The starting design is an 89-residue helical minibinder set against a sulfurtransferase from Actinomycetes.

Target sequence: MNQFDNSDDGAEGGERGSHAGGTPAALTVDQLLEESRSGLVRVHPSDLEREMAAGALVVDIRPVDQRDRDGEIPGAVVIDRNVLEWRLDPSSAHRLPIADDPARRIVVVCNEGYSSSLAAHTLQRLGLIRATDLIGGFQAWAALRNQSSE

Starting binder sequence: SELEEILEEMEEKLEELEEKFKEKAEAGMDKKEFRKEAYKEIAKVAKKQHKKLKKYMEKNPGSKEAFEALIKMDDIYNDATERIMKLLD

Computed backbone of the complex, before any changes:
Amino acid sequence: MNQFDNSDDGAEGGERGSHAGGTPAALTVDQLLEESRSGLVRVHPSDLEREMAAGALVVDIRPVDQRDRDGEIPGAVVIDRNVLEWRLDPSSAHRLPIADDPARRIVVVCNEGYSSSLAAHTLQRLGLIRATDLIGGFQAWAALRNQSSE
Amino acid sequence: SELEEILEEMEEKLEELEEKFKEKAEAGMDKKEFRKEAYKEIAKVAKKQHKKLKKYMEKNPGSKEAFEALIKMDDIYNDATERIMKLLD
């Protein structure tokens, strides 16, 4: 799922097709990510538990292999990335019962905080105006917990 | 159906885990260790059932029934997780 969650150094990527002065190029993945994040009020890993206590729906979209290997986020709801939009769209027949408020804060968590930004942007286009994601994903959150649990 | 069997087996295995962890909670298992162990065992069951579903999807590309089974599998997972974690309350 997150096979391209390398460092987000978007400024280094540049525009792919515009160098030669040809036809306008499609967005690069780094440009798409920047665009997706422009409407997000992203959550810092140290704030995740506070967001959840305040009523945010924390959604873990990591595949089961990553959850088995690296552990879970207590209190999070698991939704497979392949069905995410159908489970959170307020008008979908497949909607989670608790996804009945389009103004509810939703925090999408992937492994390293890249694909979750794209997902959160898509959810905002479905009317979930407070959808966002976790900076650095599960790995950043887990690293903070390991620092404090020594 | 094959999909129904995959889902039913998942429910049965998670029900067995719920009984196991009920005994651990009654025995006074440490809450932090309880959660760590429970999440690990629940994920292991889910991983096995996801593997079966993936094999079905490879044989049946574009199946609406498999898409719906994936949704139900998440529901089974989340419901069982909630029930098991509430044993600590």
């Amino acid at each position: 799922m997150n096979q391209f969650d390398n460092s987000d150094d978007g400024a280094e990527g540049g525009e792919r097709g515009s160098h030669a002065g040809g036809t306008p190029a499609a967005l690069t993945v780094d440009q798409l990510l920047e665009e997706s994040r422009s409407g997000l009020v992203r959550v810092h890993p140290s704030d995740l538990e506070r967001e959840m206590a305040a009523g945010a729906l924390v959604v873990d979209i990591r595949p089961v292999d990553q959850r088995d290997r690296d552990g879970e986020i207590p209190g999070a709801v698991v939704i497979d990335r392949n069905v995410l939009e159908w489970r959170l769209d307020p008008s979908s027949a497949h909607r989670l019962p608790i996804a009945d408020d389009p103004a509810r804060r939703i925090v999408v968590v992937c492994n390293e905080g890249y694909s979750s930004s794209l997902a959160a942007h898509t959810l905002q286009r479905l009317g979930l105006i407070r959808a966002t994601d976790l900076i650095g994903g599960f790995q950043a959150w887990a690293a903070l917990r390991n620092q404090s649990s020594e | 159906s094959e999909l129904e069997e995959i889902l039913e087996e998942m429910e049965e295995k998670l029900e067995e885990l719920e009984e196991k962890f009920k005994e651990k909670a009654e025995a006074g298992m440490d809450k932090k260790e309880f959660r760590k162990e429970a999440y690990k065992e629940i994920a292991k069951v889910a991983k096995k059932q996801h593997k079966k579903l993936k094999k079905y999807m490879e044989k049946n590309p574009g199946s609406k029934e498999a898409f719906e089974a994936l949704i139900k599998m998440d529901d089974i997972y989340n419901d069982a997780t909630e029930r098991i974690m509430k044993l600590l309350d």

Every structure and every verdict on binding here comes from computation, not from experiment.

The binder meets the target with two helices. On helix 2, Tyr39 lies against the target's Glu72 and Pro74, while Ala43, Lys47 and His50 face a target helix bearing Val64 and Asp68. On helix 3, Phe67, Leu70 and Ile71 gather around the target's Val83. Further along, Asp74 and Asn78 hydrogen-bond to the target's backbone, Asp75 forms a salt bridge with its Arg87, and Tyr77 hydrogen-bonds to its Glu72. Mutations are always in the binder, and each mutant is compared with its parent, the best design up to that point.

The first mutation is His50→Met, where the histidine rests against target Val64. Predicted binding is stronger, and this mutant becomes the parent. Methionine keeps the same contact, although binder Tyr39 loses a hydrogen bond to the backbone of target Gly75. A flexible, nonpolar chain probably suits the valine's surface better than a polar ring does.

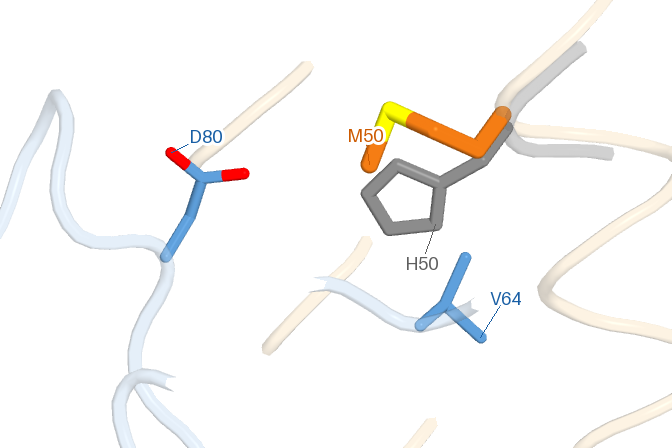
His50→Met, with the old side chain in gray, the new one in orange, and target Val64 and Asp80 in blue. Dashes in these pictures mark polar contacts in a single prediction; the text counts only contacts that most of the models share.

On helix 3, Ile71→Met replaces a branched residue that touches target Val83, Arg87 and His94. The change is expected to enhance affinity and is carried forward. Methionine retains all three partners and adds target Trp86, which suggests that a longer, unbranched chain adapts more readily to this patch.

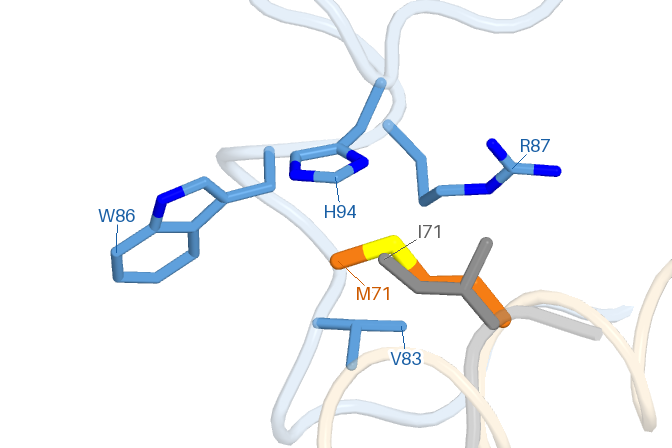
Ile71→Met among target Val83, Trp86, Arg87 and His94.

Tyr39→His and Met50→Val come together on helix 2. The tyrosine covers target Glu72 and Pro74, and the methionine meets target Val64. Predicted binding is weaker, so the parent stays. Val50 still touches the target valine, but His39 reaches only the glutamate. Aromatic rings often stack well on proline, so losing that contact may matter, though the two mutations cannot be judged separately.

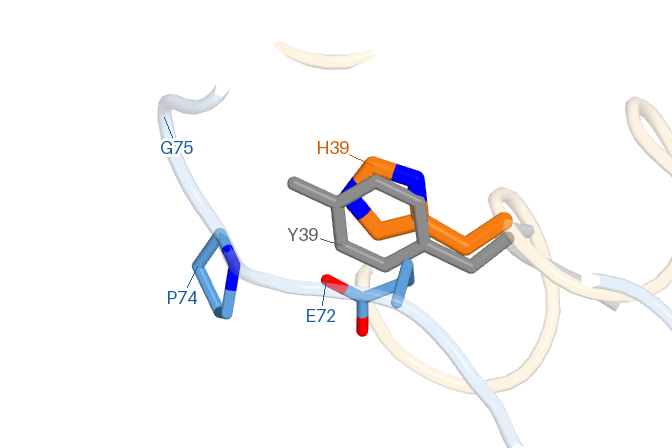
Tyr39→His beside target Glu72, Pro74 and Gly75.

Leu70→Asn puts a polar amide where helix 3 leans on target Val83. This is expected to reduce affinity, and leucine is retained. Asparagine touches both Val83 and Asp80 of the target, but an extra neighbor need not be a benefit. Partly burying an amide costs it contact with water, and no new hydrogen bond appears to repay that likely cost.

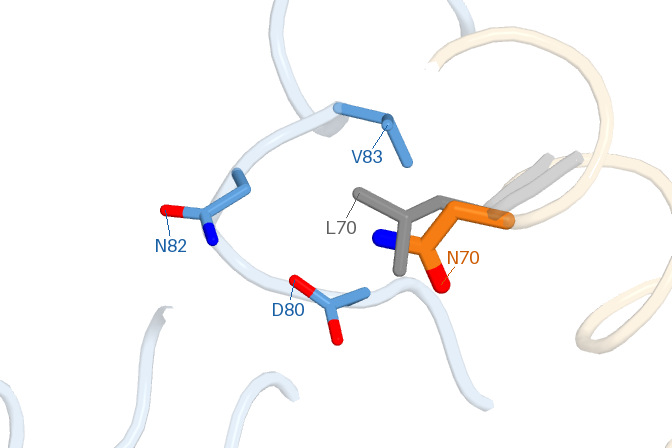
Leu70→Asn with target Asp80, Asn82 and Val83.

Asp74→Asn removes the charge from a helix 3 residue that contacts target Ile79 and Asp80 and hydrogen-bonds to the latter's backbone. The mutant has weaker predicted binding and is set aside. The hydrogen bond and the Ile79 contact survive, while packing against target Asp80 passes to binder Leu70. A charged carboxylate may simply be a better partner for this backbone than a neutral amide.

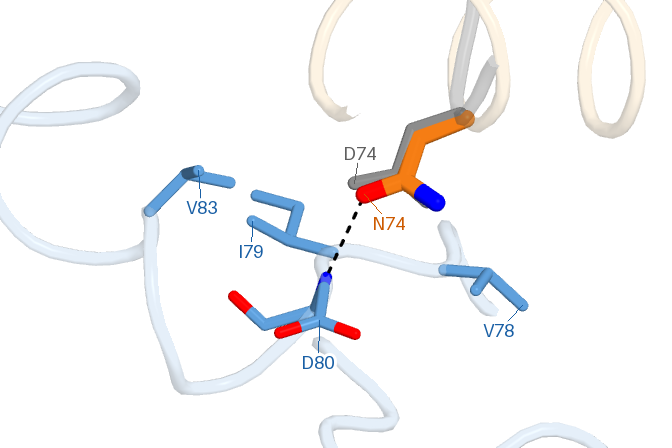
Asp74→Asn alongside target Val78, Ile79, Asp80 and Val83.

Met71→Trp places a double ring where methionine meets target Val83, Trp86, Arg87 and His94. Predicted binding is much weaker, and methionine stays. Tryptophan touches the same residues, but binder Glu68 loses its contact with target His94. The rigid bulk plausibly pushes this part of helix 3 out of its preferred fit.

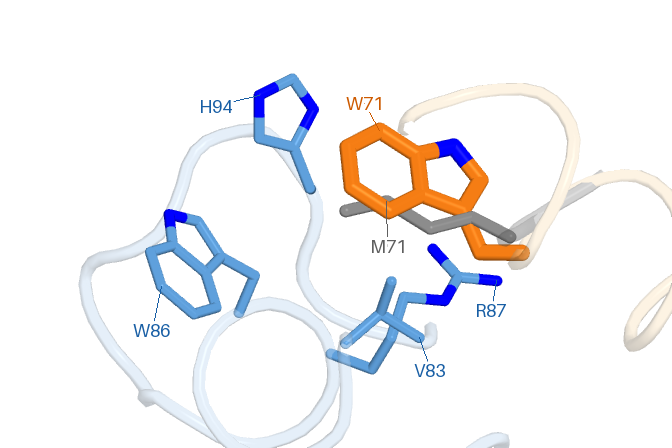
Met71→Trp against target Val83, Trp86, Arg87 and His94.

The next mutant pairs Lys40→Glu on helix 2 with Leu70→Phe on helix 3. In the parent, the lysine makes a salt bridge with target Asp68 and hydrogen-bonds to its backbone, while the leucine touches target Val83. The pair is expected to reduce affinity sharply and is dropped. Glu40 only grazes the aspartate, and Phe70 contacts target Asp80 in place of Val83. Turning an attraction into a like-charge pairing is a likely cost, though the larger ring may also contribute.

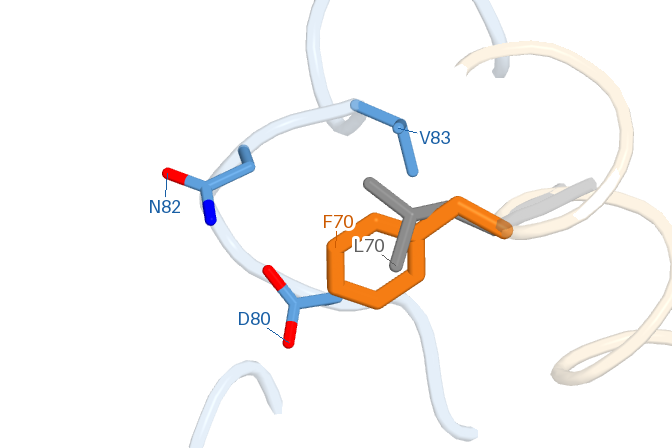
Leu70→Phe near target Asp80, Asn82 and Val83.

Tyr77→Gln alters a helix 3 residue that lies against target Arg67 and Val78 and hydrogen-bonds to target Glu72. Predicted binding comes out weaker, so tyrosine remains. Glutamine hydrogen-bonds to both the arginine and the glutamate, and binder Tyr39 regains its bond to target Gly75, but the ring's packing is gone. That broad surface seems to be worth more than the added polar links.

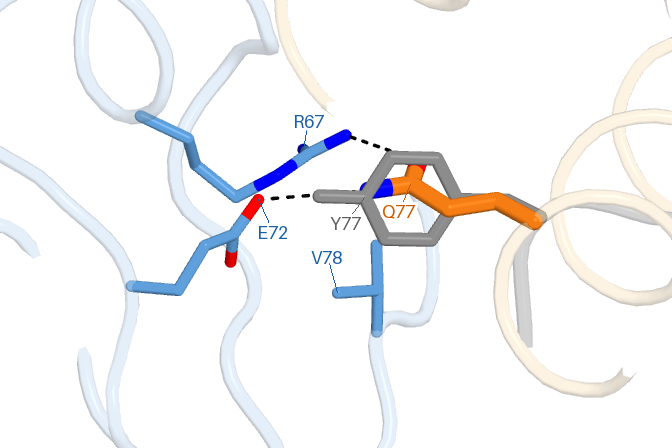
Tyr77→Gln with target Arg67, Glu72 and Val78.

Phe67→Tyr and Asn78→Ala change opposite ends of the helix 3 contact surface. The phenylalanine sits on target Val83 and Trp86. The asparagine lies along target Val77 and Val78, hydrogen-bonding to the backbone of the second. Predicted binding is far weaker, and neither mutation is kept. The mutant cannot be placed reliably on the target, so there are no new contacts to read. Alanine cannot make the asparagine's side-chain hydrogen bond, but the added hydroxyl could also be at fault.

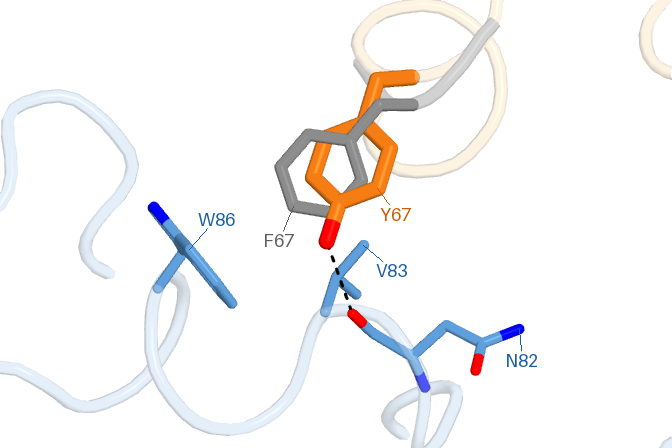
Phe67→Tyr beside target Asn82, Val83 and Trp86.

Leu70→Glu, Asp75→Ile and Tyr77→Lys redistribute charge along helix 3. The leucine touches target Val83, the aspartate pairs with target Arg87, and the tyrosine meets target Arg67, Glu72 and Val78. Together they are expected to reduce affinity greatly, and the parent stands. No dependable binding arrangement emerges. Giving up a salt bridge while charging two packing positions is probably too disruptive, although each mutation's share is unknown.

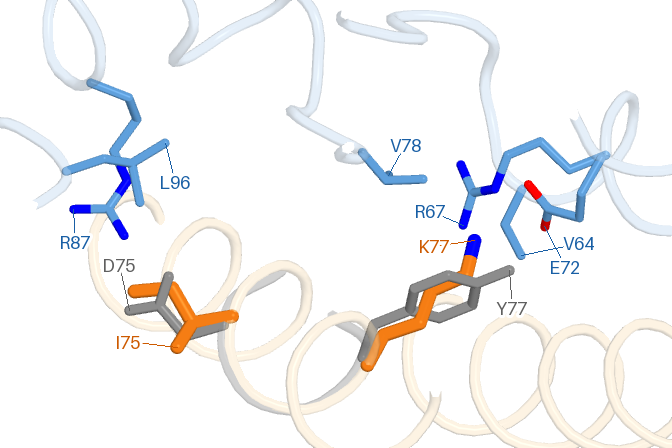
Tyr77→Lys and Asp75→Ile, laid onto the parent's pose, with target Val64, Arg67, Glu72, Val78, Arg87 and Leu96.

Asp74→Glu keeps the charge but adds a carbon to the side chain that meets target Ile79 and Asp80 and bonds to the backbone there. Predicted binding is much weaker, so aspartate stays. Glutamate preserves the hydrogen bond, yet its charge sits close to that of target Asp80. Binder Met71 also loses target Trp86, and binder Asn78 loses target Val77. Repulsion and extra length likely unsettle the helix on both sides.

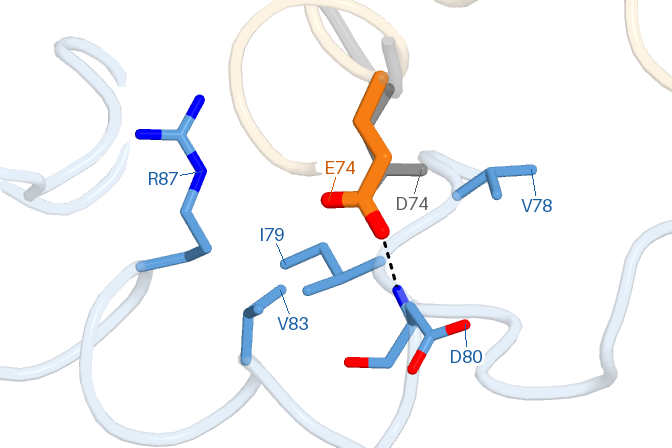
Asp74→Glu among target Val78, Ile79, Asp80, Val83 and Arg87.

Phe67→Leu and Leu70→Phe exchange two nearby side chains. Both touch target Val83 in the parent, and the phenylalanine also reaches target Trp86. A large reduction in affinity is expected, and the swap is discarded. Leu67 holds only the valine, while Phe70 leaves it for target Asp80. Composition is unchanged, so the placement of nonpolar bulk appears to be what counts.

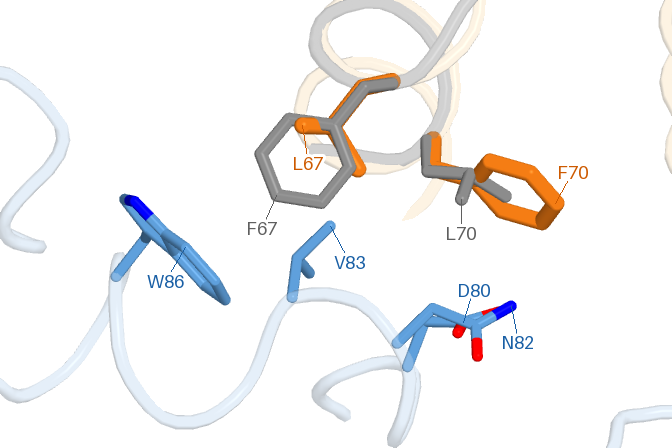
Phe67→Leu and Leu70→Phe with target Asp80, Asn82, Val83 and Trp86.

Asn78→Leu offers a similarly sized nonpolar residue to target Val77 and Val78, where asparagine both packs and bonds to the backbone. Predicted binding is far weaker, and asparagine is kept. Leucine touches both valines but cannot make the hydrogen bond, and the return of binder Tyr39's bond to target Gly75 does not compensate. Despite its greasy side chains, this target strand seems to need a polar partner for its backbone.

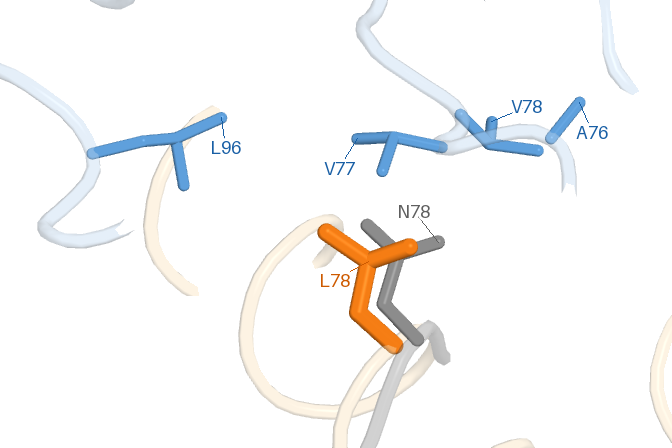
Asn78→Leu next to target Ala76, Val77, Val78 and Leu96.

Back on helix 2, Ile42→Leu, Ala43→Val and Met50→Arg arrive together. The isoleucine has no lasting target contact, the alanine touches target Asp68, and the methionine touches target Val64. The combination is expected to enhance affinity, and all three pass into the new parent. Leu42 stays out of the interface, Val43 adds target Arg67, and binder Tyr39 recovers its bond to target Gly75. Arg50 keeps the valine contact while forming a salt bridge with target Asp80. Arginine's hydrocarbon stem and charged tip plausibly serve both neighbors, but the gain belongs to the set.

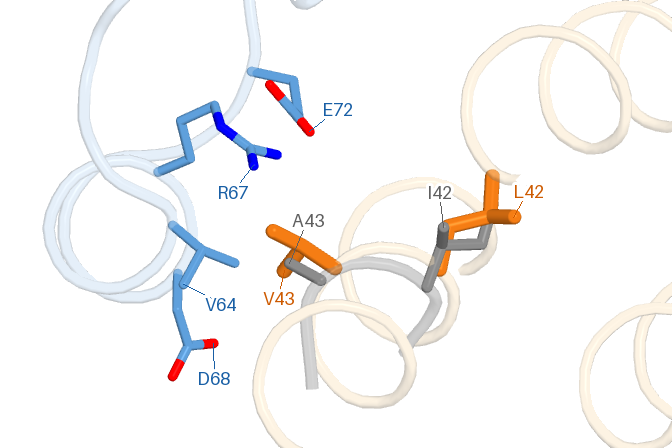
Ala43→Val and Ile42→Leu with target Val64, Arg67, Asp68 and Glu72.

Phe67→Tyr, Met71→Lys and Asp75→Ile follow one face of helix 3. The phenylalanine and methionine share target Val83 and Trp86, the methionine also meets target Arg87 and His94, and the aspartate pairs with that arginine. Predicted binding is much weaker, leaving the parent in place. The modelled complex is too uncertain for its contacts to be trusted. One possible cause is that the target arginine would lose a negative partner and acquire a positive neighbor.

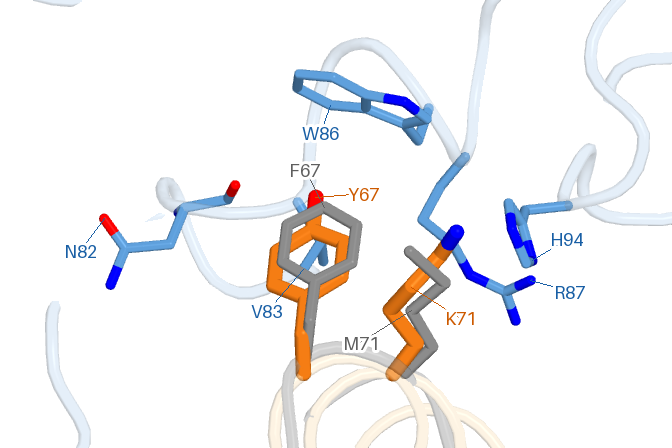
Met71→Lys and Phe67→Tyr, laid onto the parent's pose, with target Asn82, Val83, Trp86, Arg87 and His94.

Lys54→Asp changes a helix 2 residue with no persistent target contact, and the accompanying Phe67→Arg replaces the ring resting on target Val83 and Trp86. Predicted binding is stronger, and both are carried forward. The binder's new Arg67 keeps the valine contact and hydrogen-bonds to the backbone of target Asn82. Neither it nor binder Met71 now touches target Trp86, so that contact looks dispensable. The new bond may explain the gain, though an indirect effect of Asp54 cannot be excluded.

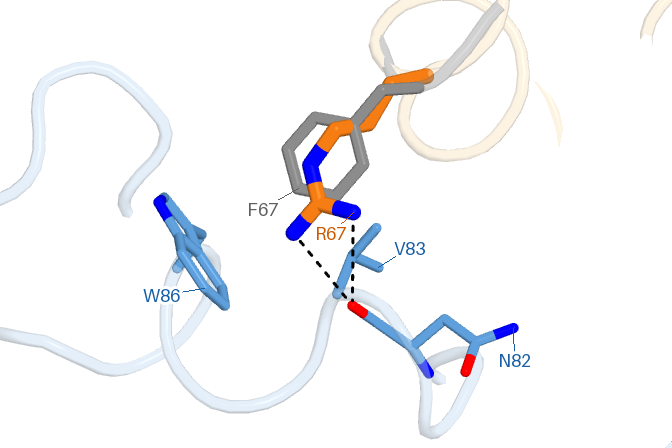
Phe67→Arg beside target Asn82, Val83 and Trp86.

Met71→Asn puts a short polar residue where methionine now spans target Val83, Arg87 and His94. The mutation is expected to reduce affinity and is not kept. Asparagine reaches only Arg87. In addition, binder Arg67 loses its bond to target Asn82, and binder Glu68 parts from target His94. Methionine's length and nonpolar surface probably help seat this whole stretch.

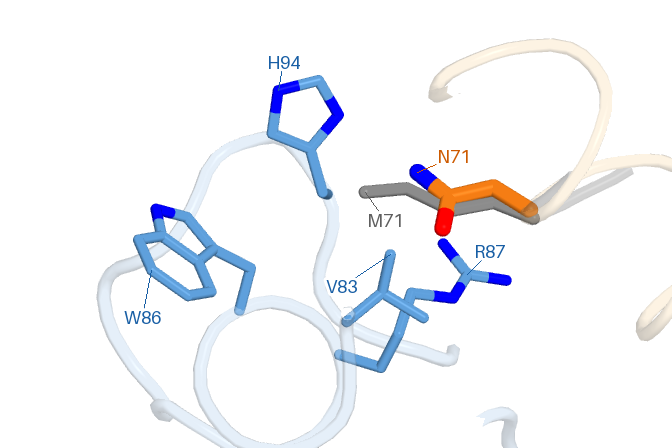
Met71→Asn with target Val83, Trp86, Arg87 and His94.

Leu70→Glu and Asp74→Lys both concern target Asp80, which the leucine now touches and whose backbone the aspartate hydrogen-bonds. The result is far weaker predicted binding, and the parent is unchanged. The binder finds no convincing position on the target. Lysine might seem a natural match for an acidic residue, but its side chain cannot accept a backbone hydrogen bond, and Glu70 could add repulsion. Either or both may be responsible.

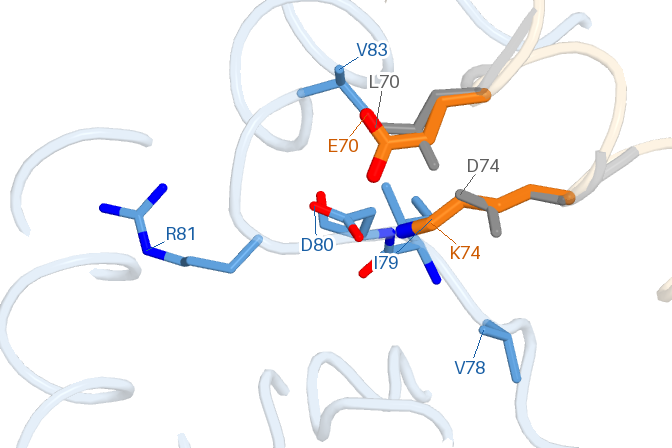
Asp74→Lys and Leu70→Glu, laid onto the parent's pose, with target Val78, Ile79, Asp80, Arg81 and Val83.

Leu70→Phe now appears alone, replacing the leucine that rests on target Asp80. Predicted binding is weaker, so leucine stays. The ring touches target Asp80 and Val83, but binder Arg67 loses both its hydrogen bond and its valine contact, and binder Glu68 loses target His94. The larger residue seems to gain its contact by crowding its neighbors.

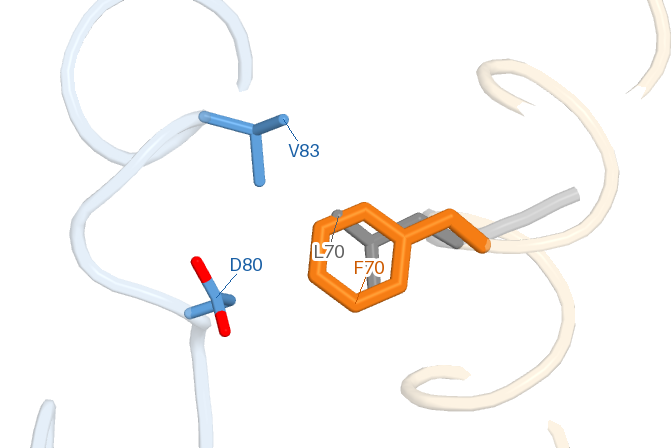
Leu70→Phe against target Asp80 and Val83.

The best design overall therefore carries Ile42→Leu, Ala43→Val, His50→Arg, Lys54→Asp, Phe67→Arg and Ile71→Met. Its predicted binding is much stronger than that of the starting design, and its interface is modelled with confidence.

Final binder sequence: SELEEILEEMEEKLEELEEKFKEKAEAGMDKKEFRKEAYKELVKVAKKQRKKLDKYMEKNPGSKEAREALMKMDDIYNDATERIMKLLD

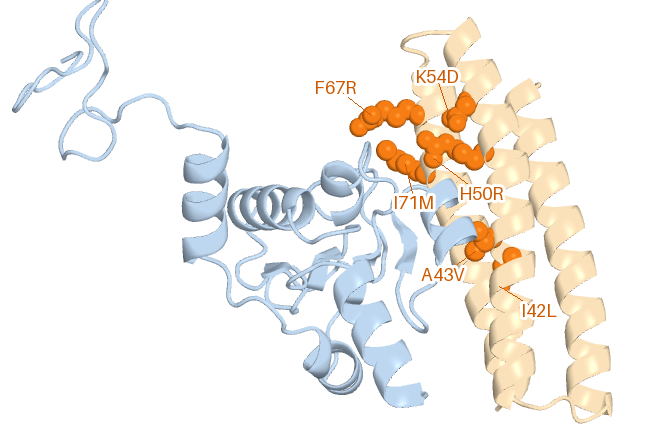
The whole final complex, with the target in pale blue, the binder in pale orange, and side chains that differ from the start as orange spheres.

Against this target, the predictions favor a binder whose helix 3 grips the backbone with short polar side chains: aspartate at 74 for target Asp80 and asparagine at 78 for target Val78. Around them, they prefer leucine at 70, a flexible methionine at 71 across target Val83, Arg87 and His94, and a tyrosine at 77 that both packs and hydrogen-bonds. Single mutations support each of these choices.

Other predicted preferences rest on combined mutations and are less certain. On helix 3, they are arginine at 67 reaching the backbone of target Asn82 and aspartate at 75 opposite target Arg87. On helix 2, they are tyrosine at 39, valine at 43, lysine at 40, and arginine at 50 spanning target Val64 and Asp80. Binder Lys47, never varied, adds salt bridges to target Asp65 and Asp68.

The predictions disfavor bulky rings or short amides at 70 and 71, lengthening or neutralizing the acid at 74, and giving up the ring at 77 or the hydrogen bond at 78. Positive charge appears welcome near the target's acidic residues, provided it does not displace a side chain that holds the backbone.